User: The target is Recombination activating protein 1 from Trebouxiophyceae, possibly just one domain: MARQGESEEDRAARKATKKQLKAERRAVREGRPPETYGQKECDLCHQLKDLLIRCQVDKTEAWHMVCGKCWKDVSGGVVDGDDDHPLYRYGGLWKNLHRPATG

The starting binder is a nanobody: QVQLVETGGGLVQAGGSLRLSCAASGNISDFFLMGWYRQAPGKQRELVAAIFIDGEIVYADSVQGRFTISRDNAKNAVYLQMNSLTPEDTAVYFCNAARDPEYPGGKPKQYWGQGTQVTVSS

Structure prediction before any mutation:
Amino acid sequence: MARQGESEEDRAARKATKKQLKAERRAVREGRPPETYGQKECDLCHQLKDLLIRCQVDKTEAWHMVCGKCWKDVSGGVVDGDDDHPLYRYGGLWKNLHRPATG
Amino acid sequence: QVQLVETGGGLVQAGGSLRLSCAASGNISDFFLMGWYRQAPGKQRELVAAIFIDGEIVYADSVQGRFTISRDNAKNAVYLQMNSLTPEDTAVYFCNAARDPEYPGGKPKQYWGQGTQVTVSS
Repeated sequence: MARQGESEEDRAARKATKKQLKAERRAVREGRPPETYGQKECDLCHQLKDLLIRCQVDKTEAWHMVCGKCWKDVSGGVVDGDDDHPLYRYGGLWKNLHRPATG
Repeated sequence: QVQLVETGGGLVQAGGSLRLSCAASGNISDFFLMGWYRQAPGKQRELVAAIFIDGEIVYADSVQGRFTISRDNAKNAVYLQMNSLTPEDTAVYFCNAARDPEYPGGKPKQYWGQGTQVTVSS
């Protein structure tokens, strides 16, 4: 069953991501971690990312972890929101610590 | 206190290119977001391109494929390569940088440059 409010495309992406994470765990046990190792799922589009923005996006004030592309949509591209996104609030970053910084 | 200074604006014919530079007076390695915004006469300031600390990049739909943002932490600089310019790209372009607040629950600290004019003639 699809989660309430989730599109068919988002449900498919969520399921594909679960399968990908399972394969990742096996590869890590075999000593060949993939380039995506340690990535985390965006709460909105369900794509795996090395960086997620913690933010509030609606009246529930629930904290979400969203990728940069989804962040642009929910915030309007402004760090602490604009007049068109009054419910948006920035709450920090999560970064994949298994990936060294490129420097 | 960080100061941002934009350079590279000017007048260019449609179809031409410009490269904008944003020089910072201080260390930018801990800014979680740096980017370019623009404001045309009579319009609100809008995002053009942003680069996150991990290298992830976001573009406005209207510039995707034509503009390229890049960041050089060693030079404390951010760049915007603008290709295939059209009159609709005419605006003042601003550099922005954002740093996490020093306390939990605080608002991000933001710094803005004074802007550089880009004018694209038909």

Where does it sit?

Model: It covers the target's helix from G68 to K72, the loop from G76 to D80, and strand residues including L51, I53, Y90 and L93. Numbering is sequential along each chain, not an antibody scheme. Every structure and outcome here is a computed prediction, with no laboratory measurement behind it.

User: The first mutant combines D100F and K107R in CDR3. D100 hydrogen-bonds to the target's Y90, and K107 grazes its D80. What happens?

Model: Predicted affinity falls. F100 lies against the target's W71, V79, Y90 and L93, and R107 forms a salt bridge with D80. However, the binder's F32 loses V79 and Y90, so the new ring may compete with an existing one.

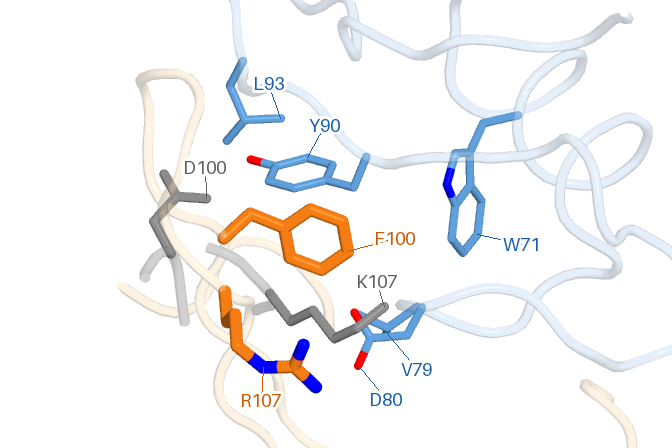
D100F and K107R near the target's W71, V79, D80, Y90 and L93, with old side chains gray, new ones orange and target residues blue. Here and below, any dashes link polar atoms that lie close in one sampled model; a bond that most other predictions lack is treated as absent in the text.

User: What about E56T with G105Q? E56, in CDR2, hydrogen-bonds to the target's G68 backbone, and the backbone of G105, in CDR3, to its R89.

Model: The prediction is essentially unchanged. Neither new residue keeps a steady contact, so those hydrogen bonds seem dispensable in this setting.

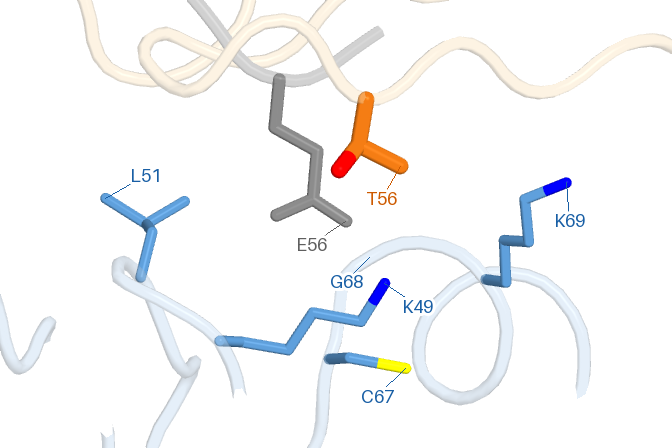
E56T beside the target's K49, L51, G68 and K69.

User: And I53D with D100L? The binder's I53, in CDR2, brushes the target's L51, L93 and K95, while D100 bonds to Y90.

Model: This mutant comes out behind in the prediction. The nanobody docks differently, with D53 pairing with the target's R25 and L100 touching L21. Either mutation could be unsettling the original pose.

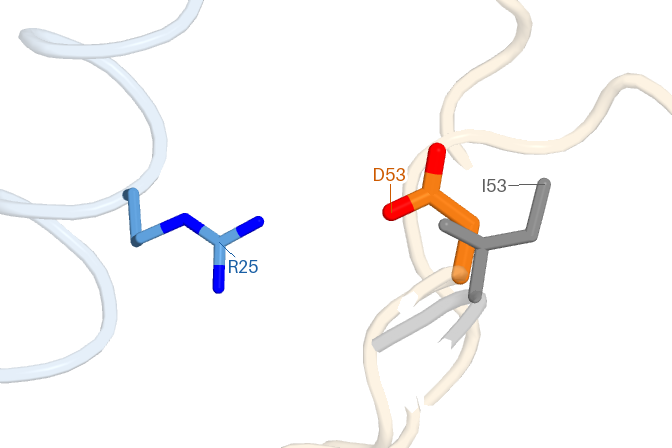
I53D and the target's R25, with the old binder laid onto the new pose.

User: How about F32I with P108L? F32, in CDR1, rests on the target's V79, Y90 and L93, and P108, in CDR3, on V79, D80 and Y90.

Model: That is a predicted loss. No reliable pose emerges, so contacts cannot explain it. Both mutations reshape the packing around the target's V79, which may matter.

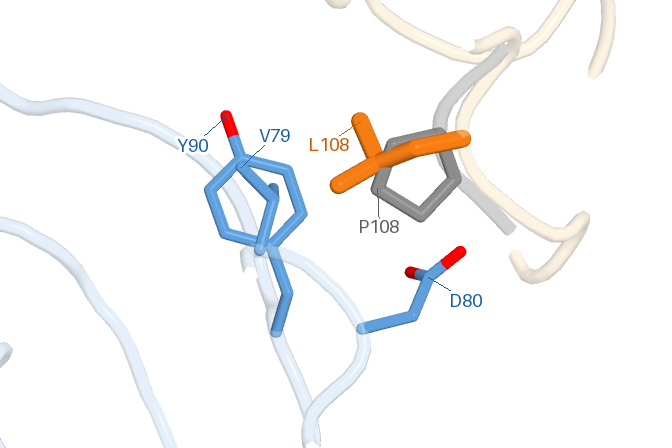
P108L near the target's V79, D80 and Y90.

User: Suppose P108L comes with F52P. In CDR2, F52 nestles among the target's L51, I53, G68 and W71.

Model: Predicted affinity decreases sharply, again without a dependable pose. Proline removes an aromatic ring and could distort the backbone, though P108L may share the blame.

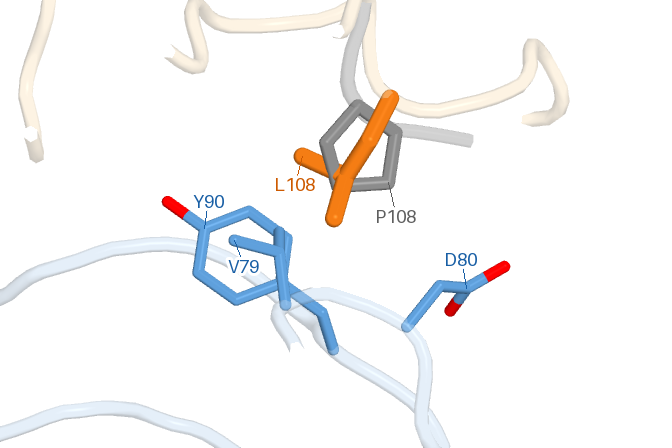
P108L near the target's V79, D80 and Y90, with the mutant laid onto the earlier pose.

User: What does F32M do alone, where the ring meets the target's V79, Y90 and L93?

Model: It gives a predicted gain and becomes the baseline. Methionine keeps the same partners, and the framework's Y37 now packs against the target's G77. A flexible hydrophobic chain may fit more comfortably, but the contacts say little about why.

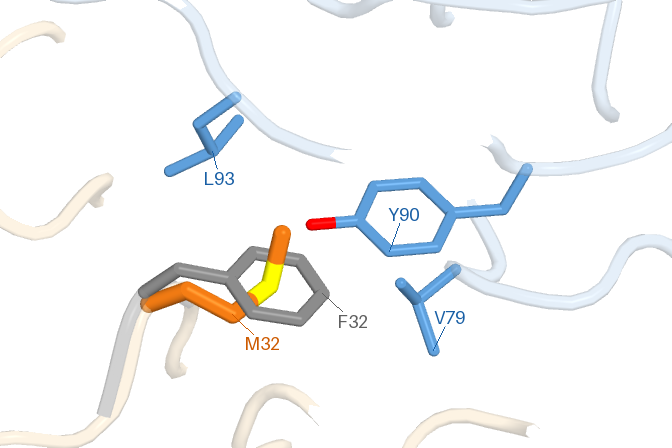
F32M among the target's V79, Y90 and L93.

User: With M32 in place, what about E56H and Q110L? E56 bonds to the target's G68 backbone, and Q110, in CDR3, leans on V79.

Model: The mutant is much less likely to bind, by the model. H56 finds no steady partner, and although L110 still touches the target's V79, M32 no longer does. The two mutations' effects cannot be separated.

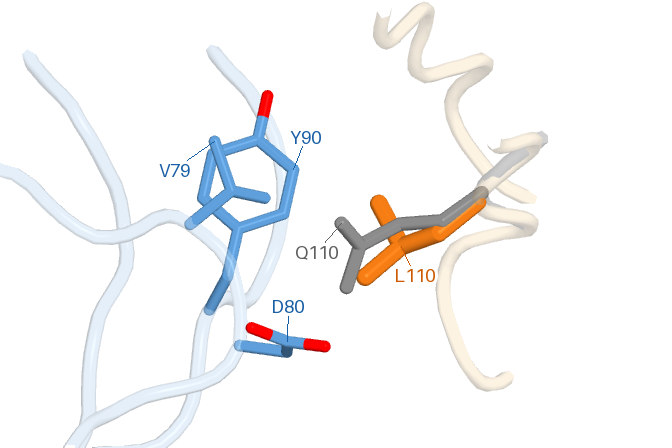
Q110L near the target's V79, D80 and Y90, with the old binder laid onto the new pose.

User: F52Y adds a hydroxyl to the ring lying against the target's L51, I53, G68 and W71. How does it fare?

Model: The predicted loss is large, and the model cannot place the binder with confidence. The pocket is probably too snug and nonpolar for a hydroxyl, which is costly to bury without a partner.

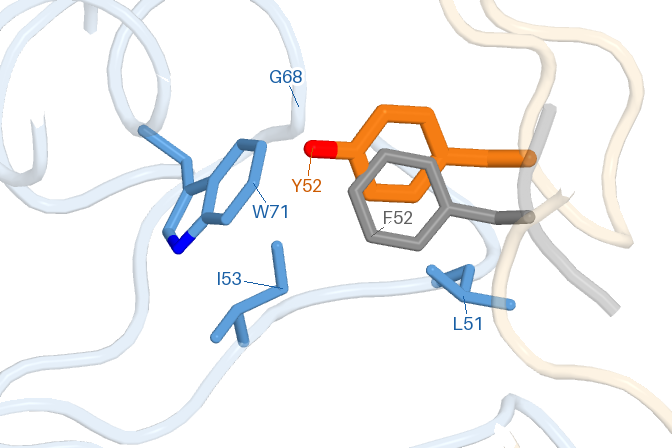
F52Y among the target's L51, I53, G68 and W71.

User: What if E56L alone replaces the glutamate that bonds to the target's G68 backbone?

Model: Predicted affinity decreases. Leucine settles on the target's L51 and I53, while the binder's F52 loses L51 and G68, and M32 loses L93. The new hydrophobic group appears to intrude on F52's space.

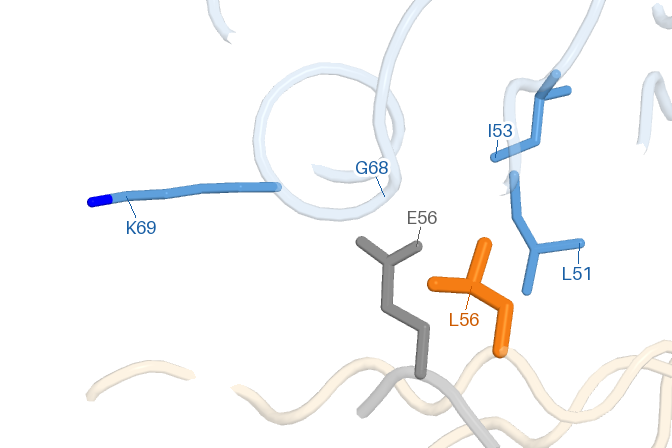
E56L near the target's L51, I53, G68 and K69.

User: And M32F with G105S? M32 touches the target's V79, Y90 and L93, while G105 now has no steady contact.

Model: They come out about level in the prediction, so M32 stays. F32 reaches the target's Y90 and L93 but not V79, and S105 makes no lasting contact. Either serine compensates indirectly or methionine's advantage is not very robust.

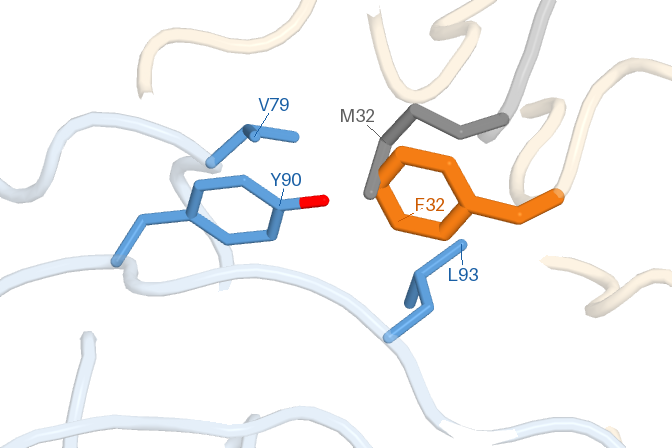
M32F beside the target's V79, Y90 and L93.

User: What about Y59W in CDR2, where the backbone hydrogen-bonds to the target's K72?

Model: Predicted affinity holds steady. Tryptophan keeps that bond, as expected of a backbone interaction. E56's bond to the target's G68 disappears at no evident cost.

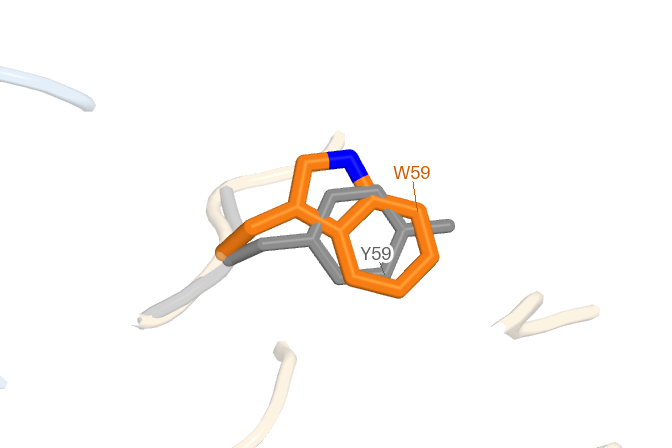
Y59W, with no target residue close enough to be drawn.

User: Now take D54Y with P104Y. D54, in CDR2, touches the target's L51 and makes a backbone hydrogen bond to its T102. P104, in CDR3, has no steady partner.

Model: This pair comes out ahead in the prediction, and both mutations enter the baseline. Y54 spreads across the target's D50, L51, K95 and R99, while Y104 has no stable contact. A ring can pack along lysine and arginine chains, making Y54 the likelier contributor, though it is not tested alone.

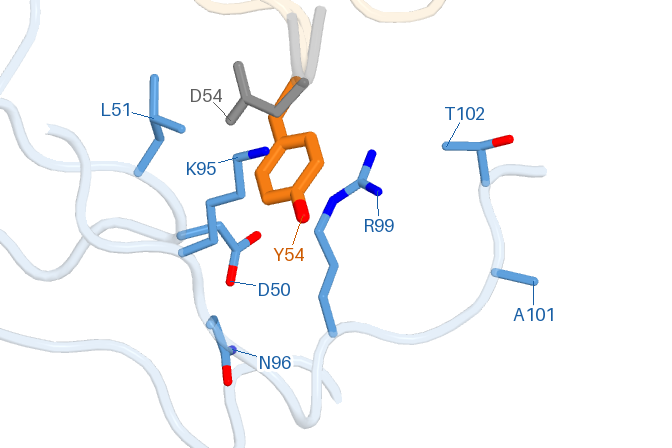
D54Y near the target's D50, L51, K95, R99 and T102.

User: What does D100E do? The aspartate bonds to the target's Y90 and touches L93.

Model: Predicted affinity rises, and E100 is carried forward. It keeps the target's L93 and trades the Y90 bond for a salt bridge with K95. The extra methylene probably brings the charge within reach of that lysine.

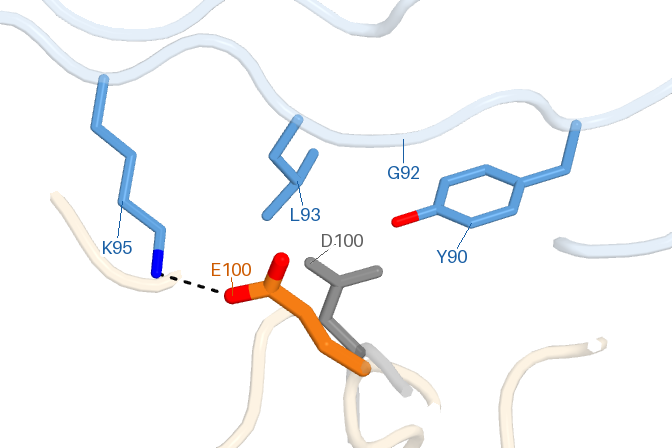
D100E near the target's Y90, L93 and K95.

User: How about F52L with Y54W? F52 fills the target's pocket at L51, I53, G68 and W71. Y54 covers D50, L51, K95 and R99, with a backbone hydrogen bond to R99.

Model: The result is a predicted loss. L52 retains only the target's L51, while W54 loses L51 and the backbone bond. The binder's E56 also loses a salt bridge it now makes with the target's K49. Leucine may underfill the pocket, but tryptophan could contribute too.

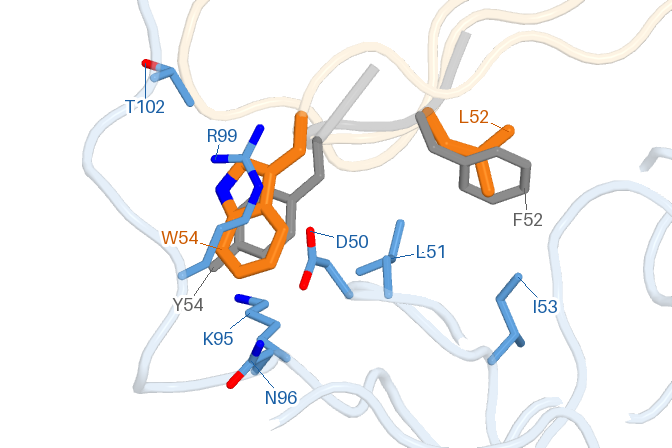
F52L and Y54W near the target's D50, L51, I53, K95 and R99.

User: And G106R, at a CDR3 position that only skims the target's Y90?

Model: The model sees no real difference. Arginine also just skims Y90, so its charge apparently finds nothing to work with.

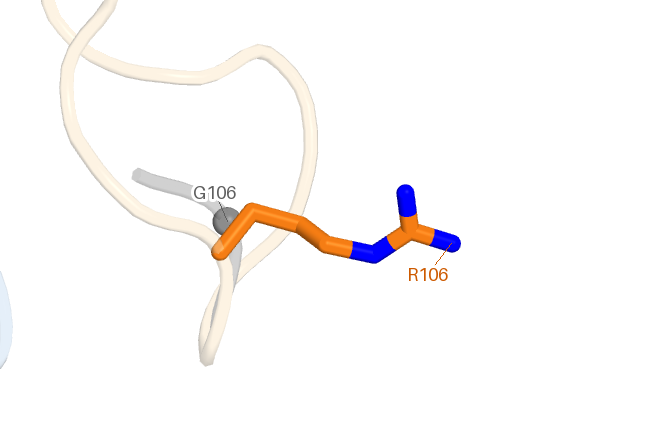
G106R, with no target residue close enough to be drawn.

User: What about E56I with P108A? E56 pairs with the target's K49 and bonds to the G68 and K69 backbone, while P108 rests on V79 and Y90.

Model: Predicted affinity falls steeply. I56 moves onto the target's L51 and I53, and the binder's F52 loses L51 and G68, echoing E56L. A108 keeps the target's V79 and gains a backbone bond to D80, but loses Y90. Both mutations may be costly.

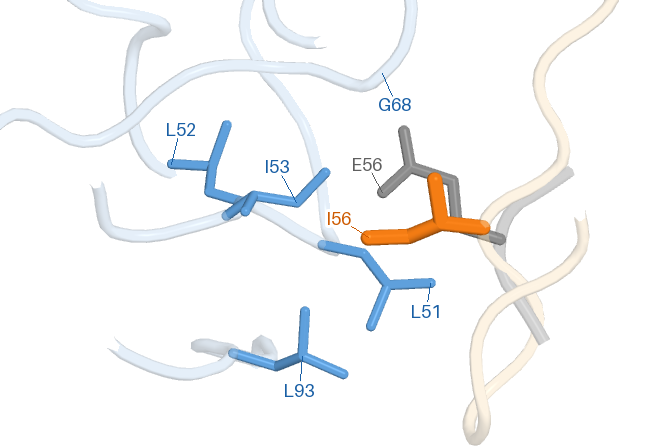
E56I near the target's L51, I53, G68 and L93, with the old binder laid onto the new pose.

User: What does Y104D do, given the tyrosine's faint contact with the target's R54?

Model: It leaves the prediction about where it was. Aspartate forms no steady contact, even with that arginine. This supports the inference that position 54 drives the earlier paired gain.

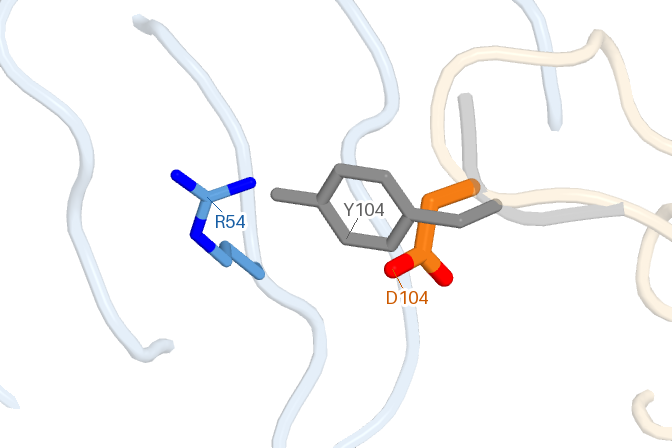
Y104D and the target's R54.

User: And E56G with Y104K? E56 engages the target's K49, G68 and K69, and Y104 grazes R54.

Model: The mutant comes out far behind in the prediction. G56 only brushes the target's L51, and K104 has no steady partner. The binder's F52 loses G68, and Y54 loses D50 and R99. Since position 104 tolerates aspartate, removing the glutamate is the likelier cause, perhaps by loosening CDR2.

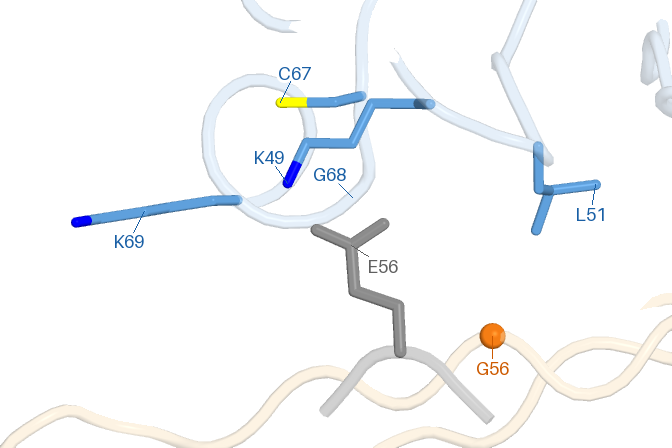
E56G beside the target's K49, L51, G68 and K69.

User: Which design is best overall?

Model: The one carrying F32M, D54Y, D100E and P104Y. Its predicted affinity is far above the starting design's, although the modelled interface is only moderately confident.

Its sequence is: QVQLVETGGGLVQAGGSLRLSCAASGNISDFMLMGWYRQAPGKQRELVAAIFIYGEIVYADSVQGRFTISRDNAKNAVYLQMNSLTPEDTAVYFCNAAREPEYYGGKPKQYWGQGTQVTVSS

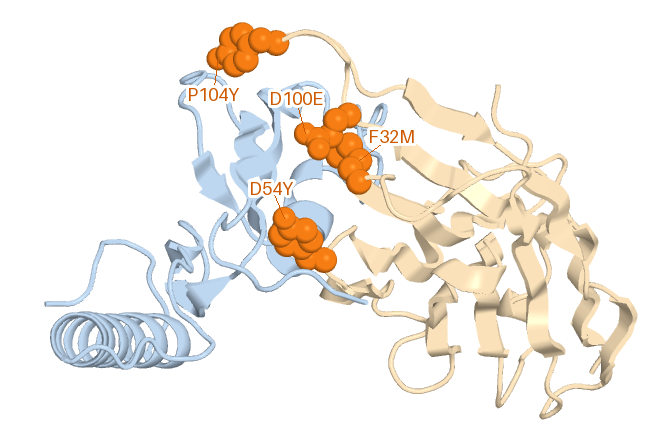
The whole final complex, with the target pale blue, the binder pale orange and side chains differing from the start as orange spheres.

User: So what does this target want from a binder?

Model: The predictions favor a hydrophobic center with well-placed acidic residues around it. At binder position 52, they favor phenylalanine against the target's L51, I53, G68 and W71. Methionine at 32, with some doubt over its edge on phenylalanine, and proline at 108 cover the patch around V79 and Y90. Tyrosine at 54 appears to extend the packing toward K95 and R99.

Glutamate suits position 100, reaching the target's K95, and position 56, meeting K49 and the backbone of G68 and K69. Threonine at 56 is tolerated only in an early paired mutant. The framework's Y37, L47 and D61 also contact the target at G77 and K72, but are untested. Positions 59 and 104 to 106 seem to offer little.

The predictions argue against a hydroxyl on the ring at 52, and against hydrophobic replacements at 56 or, less certainly, 100. New contacts there tend to come at the expense of packing the binder already has.